# Design review: an antibody Fv against an Azospirillum LexA-domain protein

The starting design was an antibody Fv that sat across a largely helical surface of its target, a LexA repressor DNA-binding domain-containing protein from Azospirillum. All structures and changes in binding were computed, not measured.

Target: MAQTIRQLRARNIVLEAEVERLKAALAVKEPKRPTRAGLTPKQRLLLDFIVRYQSEHRGVSPSFDEMAHAIGLASKSGVHRLIEGLVERGALERLPNQARALQVVTGPSHGDANG

Starting design: VH: EVQLQESGPSLVKPSQTLSLTCSVTGDSVTSNYWSWIRKFPGNKLEYMGYIFVGGYKGYHPSLKSRISITRDTSKNQHYLQLSSVTTEDTATYYCANSYEGYWGEGTLVTVSA VL: DIVLTQSPATLSVTPGDSVSLSCRASQSVSDFLHWYQQKSHESPRLLIKYASTLQSGIPSRFSGSGSGTDFTLSINSVETEDFGMYFCQQSFGKPSTFGGGTKLEIK

Predicted complex (target, then binder):
């Protein structure tokens, strides 16, 4: 009788540990959804241009030179910084090994729905 | 304070070119998107097109063959030209700064023989 | 073209009521959805940009929510100055398009 209870308790401990391991694995599998809250005015302006350009060119992204010219920057380094900011904020993705390979993230915002 | 004022003819004959001017004070015509939007009888709105900071332009696909949006930075004005008009182009025409939400008062243009 | 369908077409309310106006897109527009008010004989007035950002100078009783295809403009405690037309605009797809509008009128 005492050994049967110990066997059940030991199995419960193992099962609880396995449940925690599976929860941790599941949490890693579900990525954090990005939010666009807190984009700077210049980042938002560039994002809007990229969206419009892609809509007008069947999804093709503007070049860095085109972006610099479009938003009135003297050099591509300013565009590079803005793009890095947009990628960090989850508003854009870079597609690997492709020229003009920016993808606007179109999923729903993670902004809280406060009732 | 940003102000936009449309100017141009109120009556245009079919097949002619409609030409409108937007005069801007309080902001630069190179600062953002500067747009033309029209409101038809029956209250339907149509976004006609825009000119952007560096001069990049985007046009409504159905208007692309007939529309031109230009600007003059020294006068701080932007312009709409719509060629080959028909009575279906009768509308109130607004110039706007889409990003900041500023609109002109609008000007009614009637296309009639 | 991305079609924006607004409902209801007309909403009759008493000042002090709280209301919600719907805008539904025929395909995702992400958060590139903007709300305008237009009163009789006036130019459109931007209320909400990018689905939920309140424009400077707009009273806090206005709010926006949604993303993708379903968007809502809410007015908490309607005031007499709020009556007029409301319409949504999407700036994600080409061409940019507007909804047909909701008329907010006094009951």
């Amino acid at each position: 009788m005492a050994q049967t209870i110990r066997q059940l308790r030991a199995r419960n401990i193992v099962l609880e540990a396995e449940v925690e391991r599976l929860k941790a694995a599941l949490a890693v599998k579900e990525p954090k959804r990005p939010t666009r809250a807190g984009l700077t005015p210049k980042q938002r302006l560039l994002l809007d241009f990229i969206v419009r350009y892609q809509s007008e060119h069947r999804g093709v992204s503007p070049s860095f030179d085109e972006m610099a010219h479009a938003i009135g920057l003297a050099s591509k380094s300013g565009v590079h910084r803005l793009i890095e900011g947009l990628v960090e904020r989850g508003a854009l993705e870079r597609l690997p090994n492709q020229a003009r390979a920016l993808q606007v993230v179109t999923g729903p915002s993670h902004g809280d729905a406060n009732g | 304070e940003v102000q936009l004022q449309e100017s141009g003819p109120s009556l245009v004959k079919p097949s002619q070119t409609l030409s409108l001017t937007c005069s801007v004070t309080g902001d630069s015509v190179t600062s953002n998107y500067w747009s033309w939007i029209r409101k038809f009888p029956g209250n339907k709105l149509e976004y006609m097109g825009y000119i952007f900071v560096g001069g990049y332009k985007g046009y409504h696909p159905s208007l692309k063959s007939r529309i031109s949006i230009t600007r003059d930075t020294s006068k701080n004005q932007h312009y709409l030209q719509l060629s080959s008009v028909t009575t279906e182009d009768t509308a109130t025409y607004y110039c706007a700064n889409s990003y900041e939400g500023y609109w002109g008062e609008g000007t009614l243009v009637t296309v009639s023989a | 073209d991305i079609v924006l369908t607004q409902s209801p077409a007309t909403l009759s309310v008493t000042p002090g009521d709280s209301v919600s106006l719907s805008c539904r897109a025929s395909q995702s527009v992400s958060d590139f959805l903007h709300w305008y008010q237009q009163k009789s004989h006036e130019s459109p007035r931007l209320l909400i940009k990018y689905a939920s950002t309140l424009q400077s100078g707009i009273p806090s009783r206005f709010s926006g929510s949604g993303s993708g295809t379903d968007f809502t403009l809410s007015i908490n405690s309607v005031e007499t100055e709020d009556f007029g037309m409301y319409f949504c605009q999407q700036s994600f797809g080409k061409p940019s398009t507007f909804g047909g509008g909701t008329k907010l009128e006094i009951k």

With each chain numbered sequentially, heavy CDR2 covered target Leu45, Phe49 and Ile71 and hydrogen-bonded to target Glu56, His69 and Ala70. Light-chain aromatics lay against target Asp48 and Val51.

## 1. Light 94

Light Lys94His replaced a CDR3 lysine that rested against target Ser55 and Glu56, its backbone hydrogen-bonded to the serine. In predicted binding, it was an improvement over the starting design, and it became the current lead. Histidine kept the same contacts, while heavy Tyr33, Tyr47 and Phe52 made new ones with target Arg52, so the benefit may have been indirect.

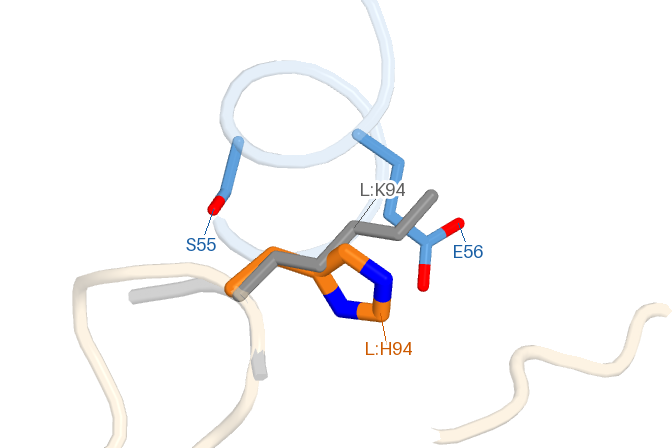
Light Lys94His beside target Ser55 and Glu56, with the old side chain gray, the new one orange and target residues blue. Dashes in these pictures mark polar contacts in a single prediction; only those that persist from model to model count as bonds in the text.

## 2. Light 31 and 93

Light Asp31Asn removed a salt bridge to target Arg36, and light Gly93Asn added a side chain near target Ser55. When both entered the current lead, predicted binding was weakened. Light Asn93 hydrogen-bonded to that serine, but light Asn31 only grazed the target's tail. Losing the charge pair may have outweighed the new bond.

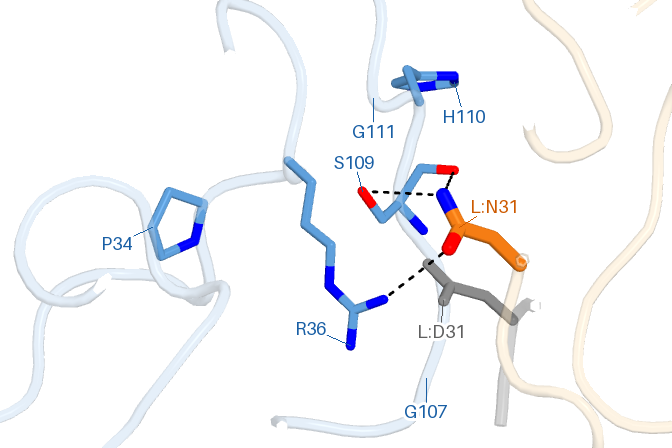
Light Asp31Asn with target Arg36, Gly107 and His110.

## 3. Heavy 33 and light 28

Heavy Tyr33Lys replaced a ring touching target Leu45, Asp48 and Arg52; light Ser28Tyr changed a residue with no lasting contact. Engagement was predicted to be severely impaired, and no reliable pose emerged. Lysine beside the target's arginine was the likelier cause, though neither replacement was isolated.

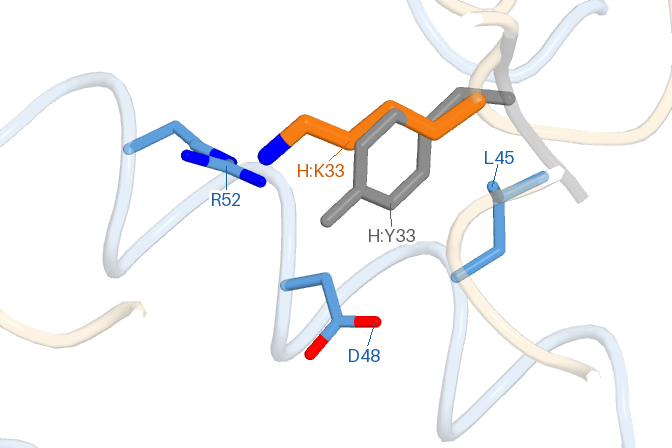
Heavy Tyr33Lys laid onto the earlier pose, with target Leu45, Asp48 and Arg52.

## 4. Heavy 33 and 58, light 50 and 92

This mutant combined heavy Tyr33Ala and Gly58Thr with light Tyr50His and Phe92Trp. The heavy and light tyrosines had hydrogen-bonded to target Arg52 and Asp48, respectively; the other two residues made glancing contacts. Together, the replacements appeared to disfavor modelled binding strongly. The complex was too uncertain to interpret, although losing both tyrosines plausibly mattered.

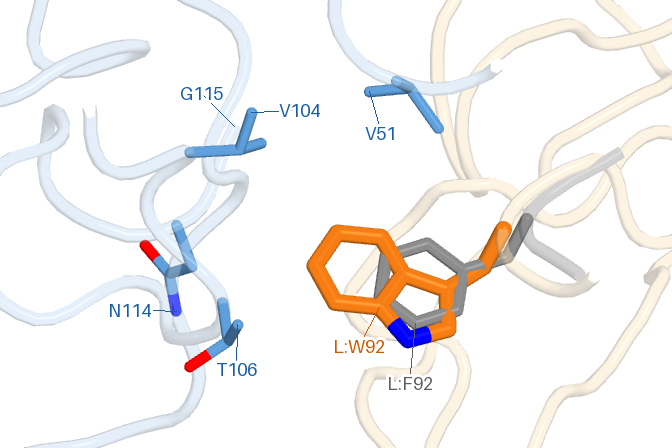
Light Phe92Trp with target Val51, Val104 and Thr106.

## 5. Heavy 33

Heavy Tyr33Arg alone replaced the ring lying against target Leu45, Asp48 and Arg52. Predicted binding was far worse than that of the current lead, with no dependable pose. A possible charge pair with target Asp48 apparently could not substitute for tyrosine's packing and hydrogen bonding.

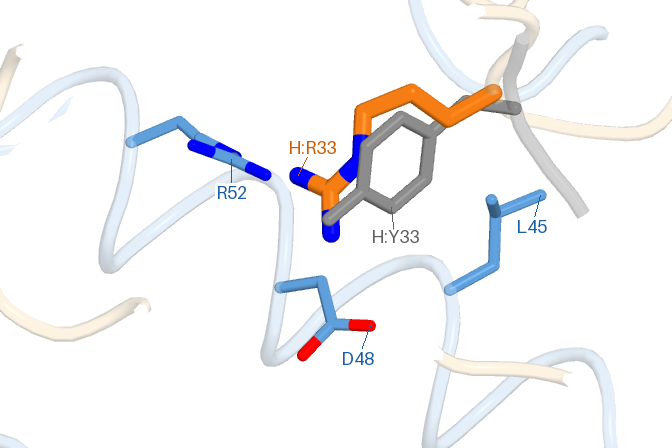
Heavy Tyr33Arg laid onto the earlier pose, with target Leu45, Asp48 and Arg52.

## 6. Heavy 50

Heavy Tyr50Lys changed a CDR2 residue that leaned on target Arg52 and hydrogen-bonded to target Glu56. The computed effect was a large reduction in binding, and the Fv could not be placed reliably. Lysine might have suited the glutamate, but probably served poorly against the positively charged arginine.

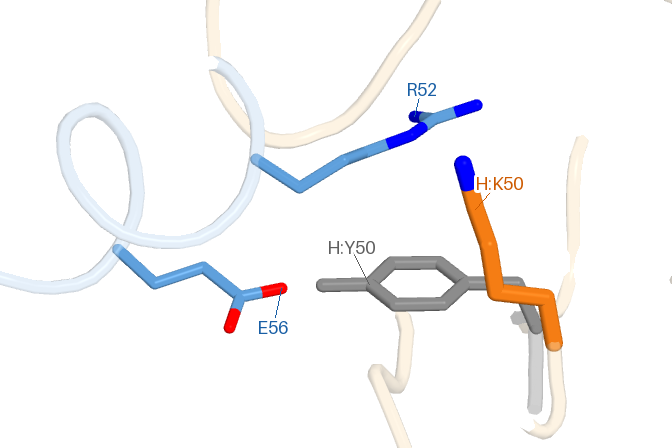
Heavy Tyr50Lys laid onto the earlier pose, with target Arg52 and Glu56.

## 7. Heavy 53 and 99

Heavy Val53Pro changed a contact with target Ile71, and heavy Tyr99Phe removed the hydroxyl from a residue hydrogen-bonded to target Arg44. In predicted binding, the pair was an improvement, and both were carried forward. Proline reached target Leu45 as well as Ile71, phenylalanine stayed against the arginine, and heavy Tyr33 gained a hydrogen bond to target Asp48. Better nonpolar packing or a stiffer CDR2 may have helped, but neither replacement could be credited alone.

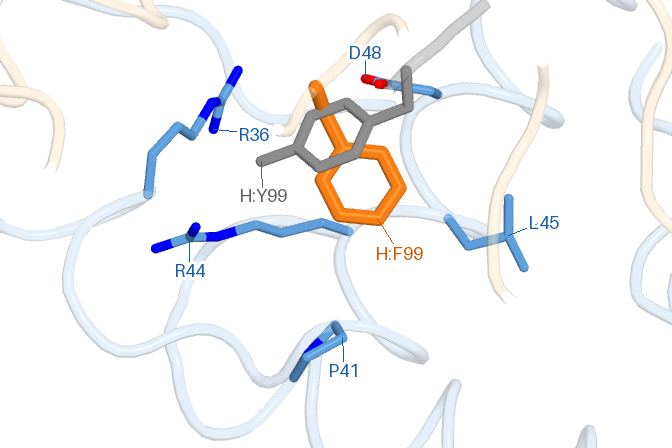
Heavy Tyr99Phe with target Pro41, Arg44 and Leu45.

## 8. Heavy 50, 54, 56 and 58

Heavy Tyr50Ser, Gly54Val, Tyr56Gly and Gly58Glu came together. Both tyrosines had hydrogen-bonded to target Glu56, which heavy Gly58 brushed, while the heavy Gly54 backbone bonded to target His69 and Ala70. With these introduced, predicted binding was greatly weakened and no pose was trustworthy. Stripping two rings and placing an acid near the target's glutamate were both plausible causes.

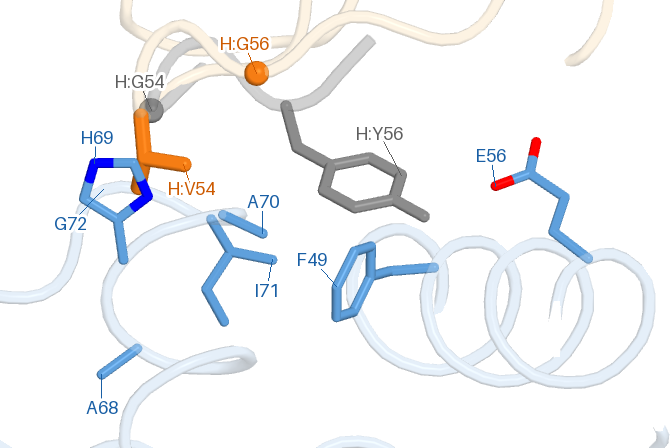
Heavy Tyr56Gly and Gly54Val laid onto the earlier pose, with target Phe49, Glu56, His69 and Ala70.

## 9. Light 53

Light Thr53Glu replaced a CDR2 residue that skimmed target Arg36 and Ala37. Engagement was predicted to be preserved, and the current lead stood. Glutamate packed against the alanine and formed a salt bridge with target Arg44, perhaps only repaying the cost of shedding water.

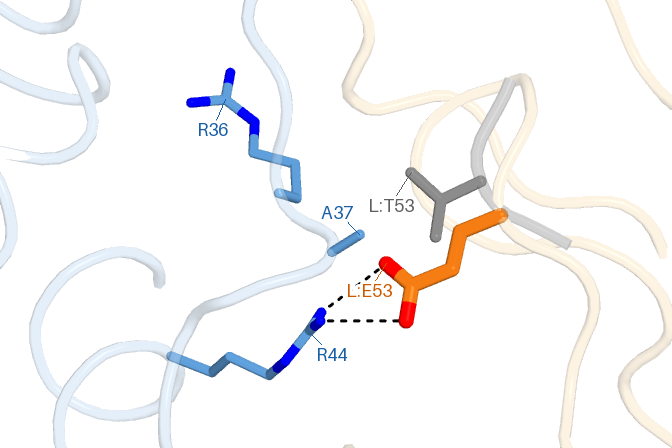
Light Thr53Glu with target Arg36, Ala37 and Arg44.

## 10. Heavy 33, 54 and 56, light 93

Heavy Tyr33Arg, Gly54Ile and Tyr56Ile accompanied light Gly93Ser. The old heavy residues had hydrogen-bonded to target Asp48, Arg52, Glu56, His69 and Ala70; the light glycine grazed target Ser55. As a set, they appeared to disfavor computed binding strongly, leaving the pose unresolved. Heavy Tyr33Arg had done that alone, so the others could not be judged.

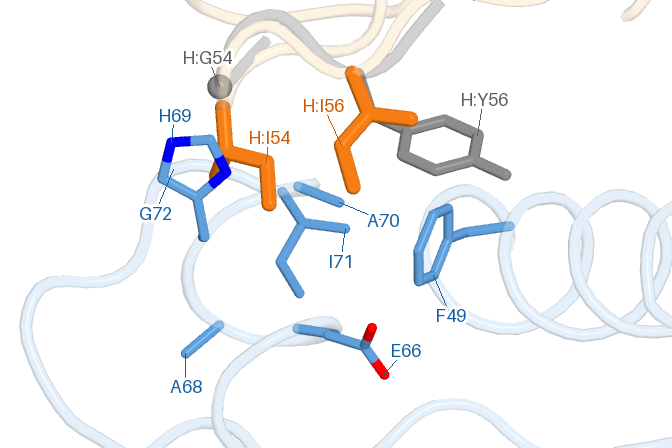
Heavy Tyr56Ile and Gly54Ile laid onto the earlier pose, with target Phe49, His69 and Ala70.

## 11. Heavy 32 and 100, light 30 and 32

Heavy Asn32Gly and Glu100Tyr changed residues with little or no target contact. Alongside them, light Ser30Lys altered a contact with target Thr106, and light Phe32Tyr a ring touching target Arg36, Leu47, Val51 and Val104. Predicted binding was better than that of the current lead, and all four were kept.

Light Lys30 stayed on the threonine, light Tyr32 packed only against target Val51, and heavy Tyr100 brushed target Pro41. Light Tyr50 gained packing against target Arg44, while light Asp31 lost its salt bridge. These contacts did not readily explain the gain.

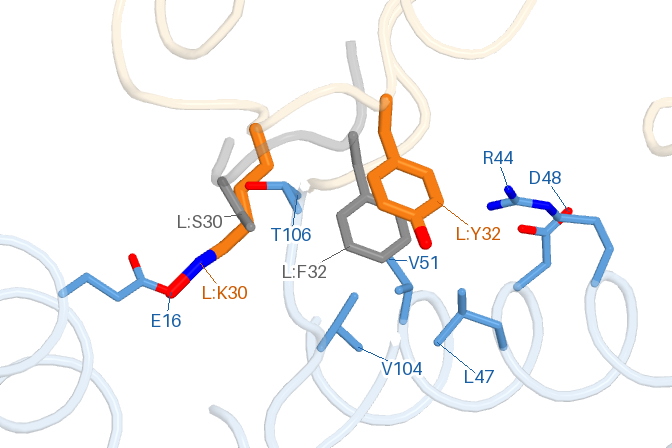
Light Phe32Tyr and Ser30Lys with target Leu47, Val51, Val104 and Thr106.

## 12. Heavy 32, light 91, 93 and 96

Heavy Gly32Phe and light Ser91Phe, Gly93Glu and Ser96Tyr enlarged small residues that between them just reached target Leu45, Val51, Arg52 and Ser55. The predicted effect was a large reduction in binding. Light Tyr96 hydrogen-bonded to target Arg52 and Glu56, but the Fv shifted, and heavy Pro53 and Phe99 lost contacts. The added bulk probably displaced it.

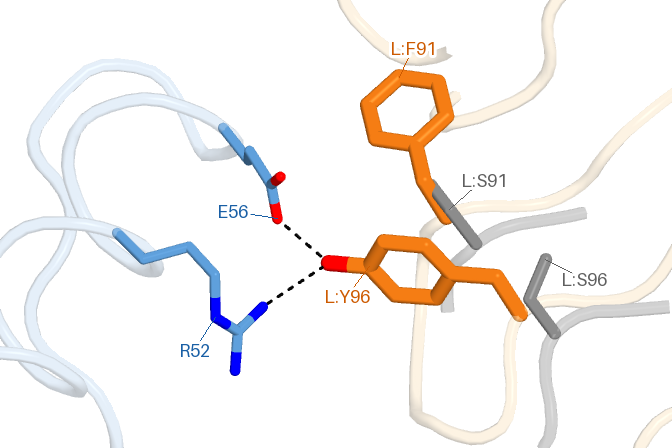
Light Ser96Tyr and Ser91Phe with target Arg52 and Glu56, the old binder laid onto the new pose.

## 13. Heavy 54 and light 92

Heavy Gly54Asn changed the glycine bonded to target His69 and Ala70, and light Phe92Lys removed a ring from target Val51. In modelled binding, this was a large step backward. Asparagine still bonded to both partners, but lysine scarcely reached the valine, and heavy Pro53 left target Leu45. Either loss of nonpolar packing could have contributed.

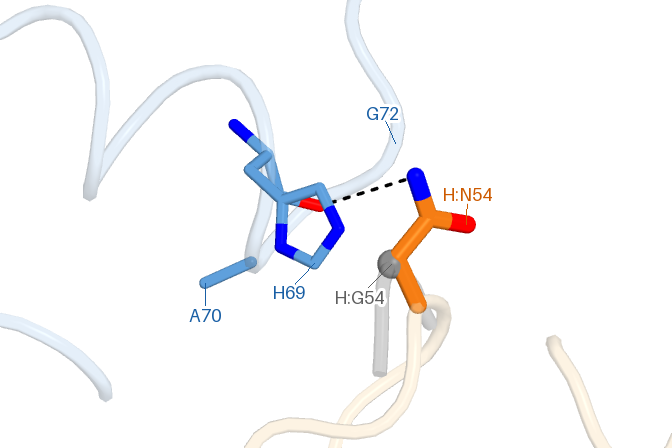
Heavy Gly54Asn with target His69, Ala70 and Gly72.

## 14. Heavy 54 and light 50

Heavy Gly54Tyr replaced the same glycine, while light Tyr50Phe changed a residue hydrogen-bonded to target Asp48. When both were introduced, predicted binding was sharply weakened. The new tyrosine lay against target Ile71 and Gly72, and the phenylalanine against target Arg36 and Arg44. This packing apparently did not repay the lost hydrogen bonds to target Ala70 and Asp48.

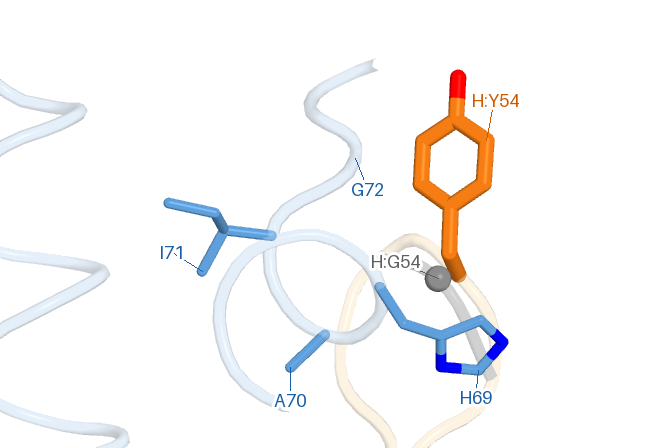
Heavy Gly54Tyr with target His69, Ala70, Ile71 and Gly72.

## 15. Heavy 54

Heavy Gly54Leu alone added a side chain where the backbone met target His69 and Ala70. Engagement was predicted to be greatly impaired. Leucine touched target His69 and Gly72 and kept the bond to the alanine, but the bond to the histidine disappeared, and heavy Pro53 again left target Leu45. The loop probably needed glycine's small size or backbone freedom to seat itself.

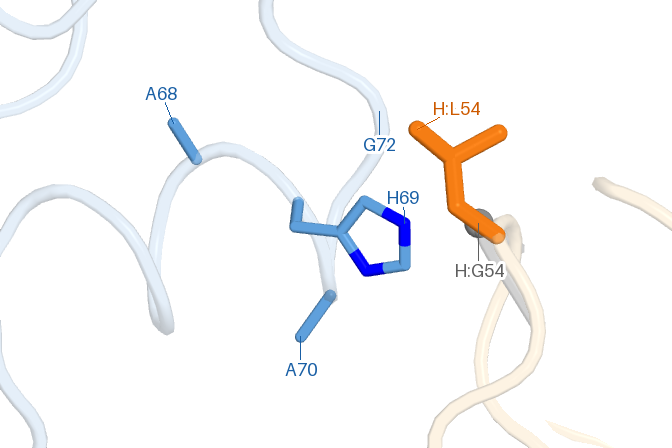
Heavy Gly54Leu with target His69, Ala70 and Gly72.

## 16. Heavy 99 and light 32

Heavy Phe99Tyr restored the hydroxyl on a ring touching target Pro41, Arg44 and Leu45, and light Tyr32Leu replaced a ring on target Val51. Together, they appeared to disfavor predicted binding. Heavy Tyr99 packed only against the arginine; light Leu32 held the valine, but light Phe92 lost it. Thinner packing at either site may have been responsible.

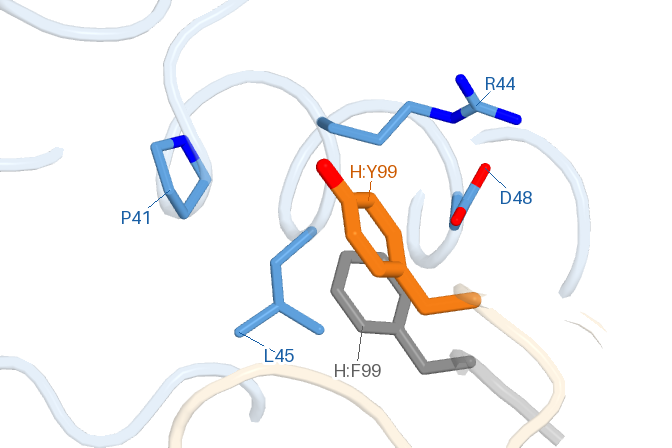
Heavy Phe99Tyr with target Pro41, Arg44 and Leu45.

## 17. Light 92

Light Phe92Tyr added a hydroxyl to a ring against target Val51. Computed binding was on par with that of the current lead, which was retained. The contact persisted, suggesting that the hydroxyl was tolerated but added little.

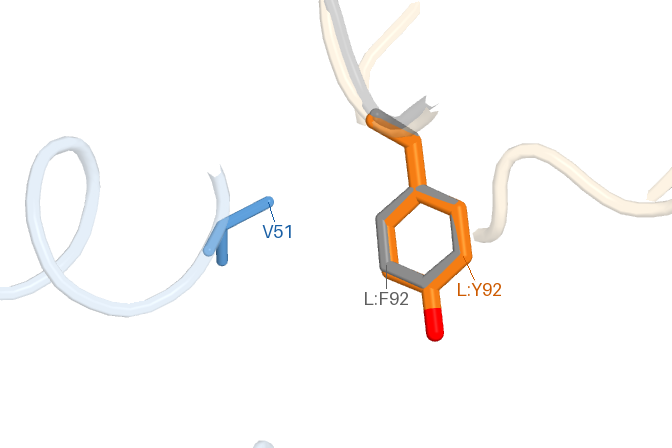
Light Phe92Tyr with target Val51, the old binder laid onto the new pose.

## 18. Heavy 54 and 100

Heavy Gly54Asp put an acid beside target His69 and Ala70, and heavy Tyr100Lys replaced a ring that grazed target Pro41. The predicted effect was a large reduction in binding. Aspartate touched both neighbors but altered glycine's hydrogen bonding, while lysine found no stable partner. Heavy Pro53 and Tyr56 also lost contacts, again suggesting an unseated CDR2.

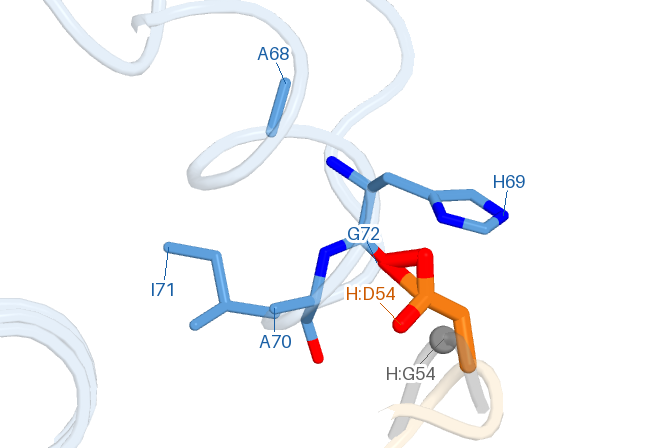
Heavy Gly54Asp with target His69, Ala70 and Ile71.

## The final design and what the target wanted

Mutant 11 was the best overall, with predicted binding far better than at the start and a confidently modelled interface. It carried heavy Asn32Gly, Val53Pro, Tyr99Phe and Glu100Tyr, and light Ser30Lys, Phe32Tyr and Lys94His.

Final design: VH: EVQLQESGPSLVKPSQTLSLTCSVTGDSVTSGYWSWIRKFPGNKLEYMGYIFPGGYKGYHPSLKSRISITRDTSKNQHYLQLSSVTTEDTATYYCANSFYGYWGEGTLVTVSA VL: DIVLTQSPATLSVTPGDSVSLSCRASQSVKDYLHWYQQKSHESPRLLIKYASTLQSGIPSRFSGSGSGTDFTLSINSVETEDFGMYFCQQSFGHPSTFGGGTKLEIK

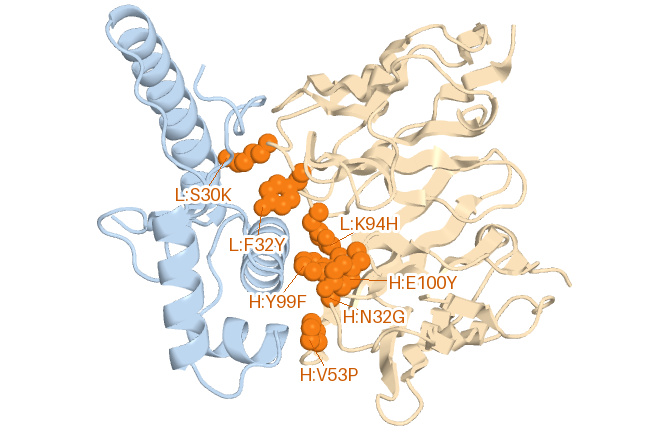
The final complex, with the target pale blue, the binder pale orange and side chains that differ from the start as orange spheres.

The predictions favored aromatic rings along the target helix from Pro41 to Glu56. Tyrosines at heavy 33, 50 and 56 and light 50 met its charged Asp48, Arg52 and Glu56, although only the first two were tested singly. Nonpolar heavy Phe52, Pro53 and Phe99 covered the patch around target Leu45, and rings at light 32 and 92 covered target Val51, with phenylalanine or tyrosine serving at light 92. Histidine was preferred to lysine at light 94, and glycine at heavy 54 brought the backbone against target His69 and Ala70.

The predictions argued against positive charges at heavy 33 or 50, any tested side chain at heavy 54 and, less certainly, crowding the small residues of light CDR3. They favored preserving this aromatic and backbone fit over adding new polar contacts.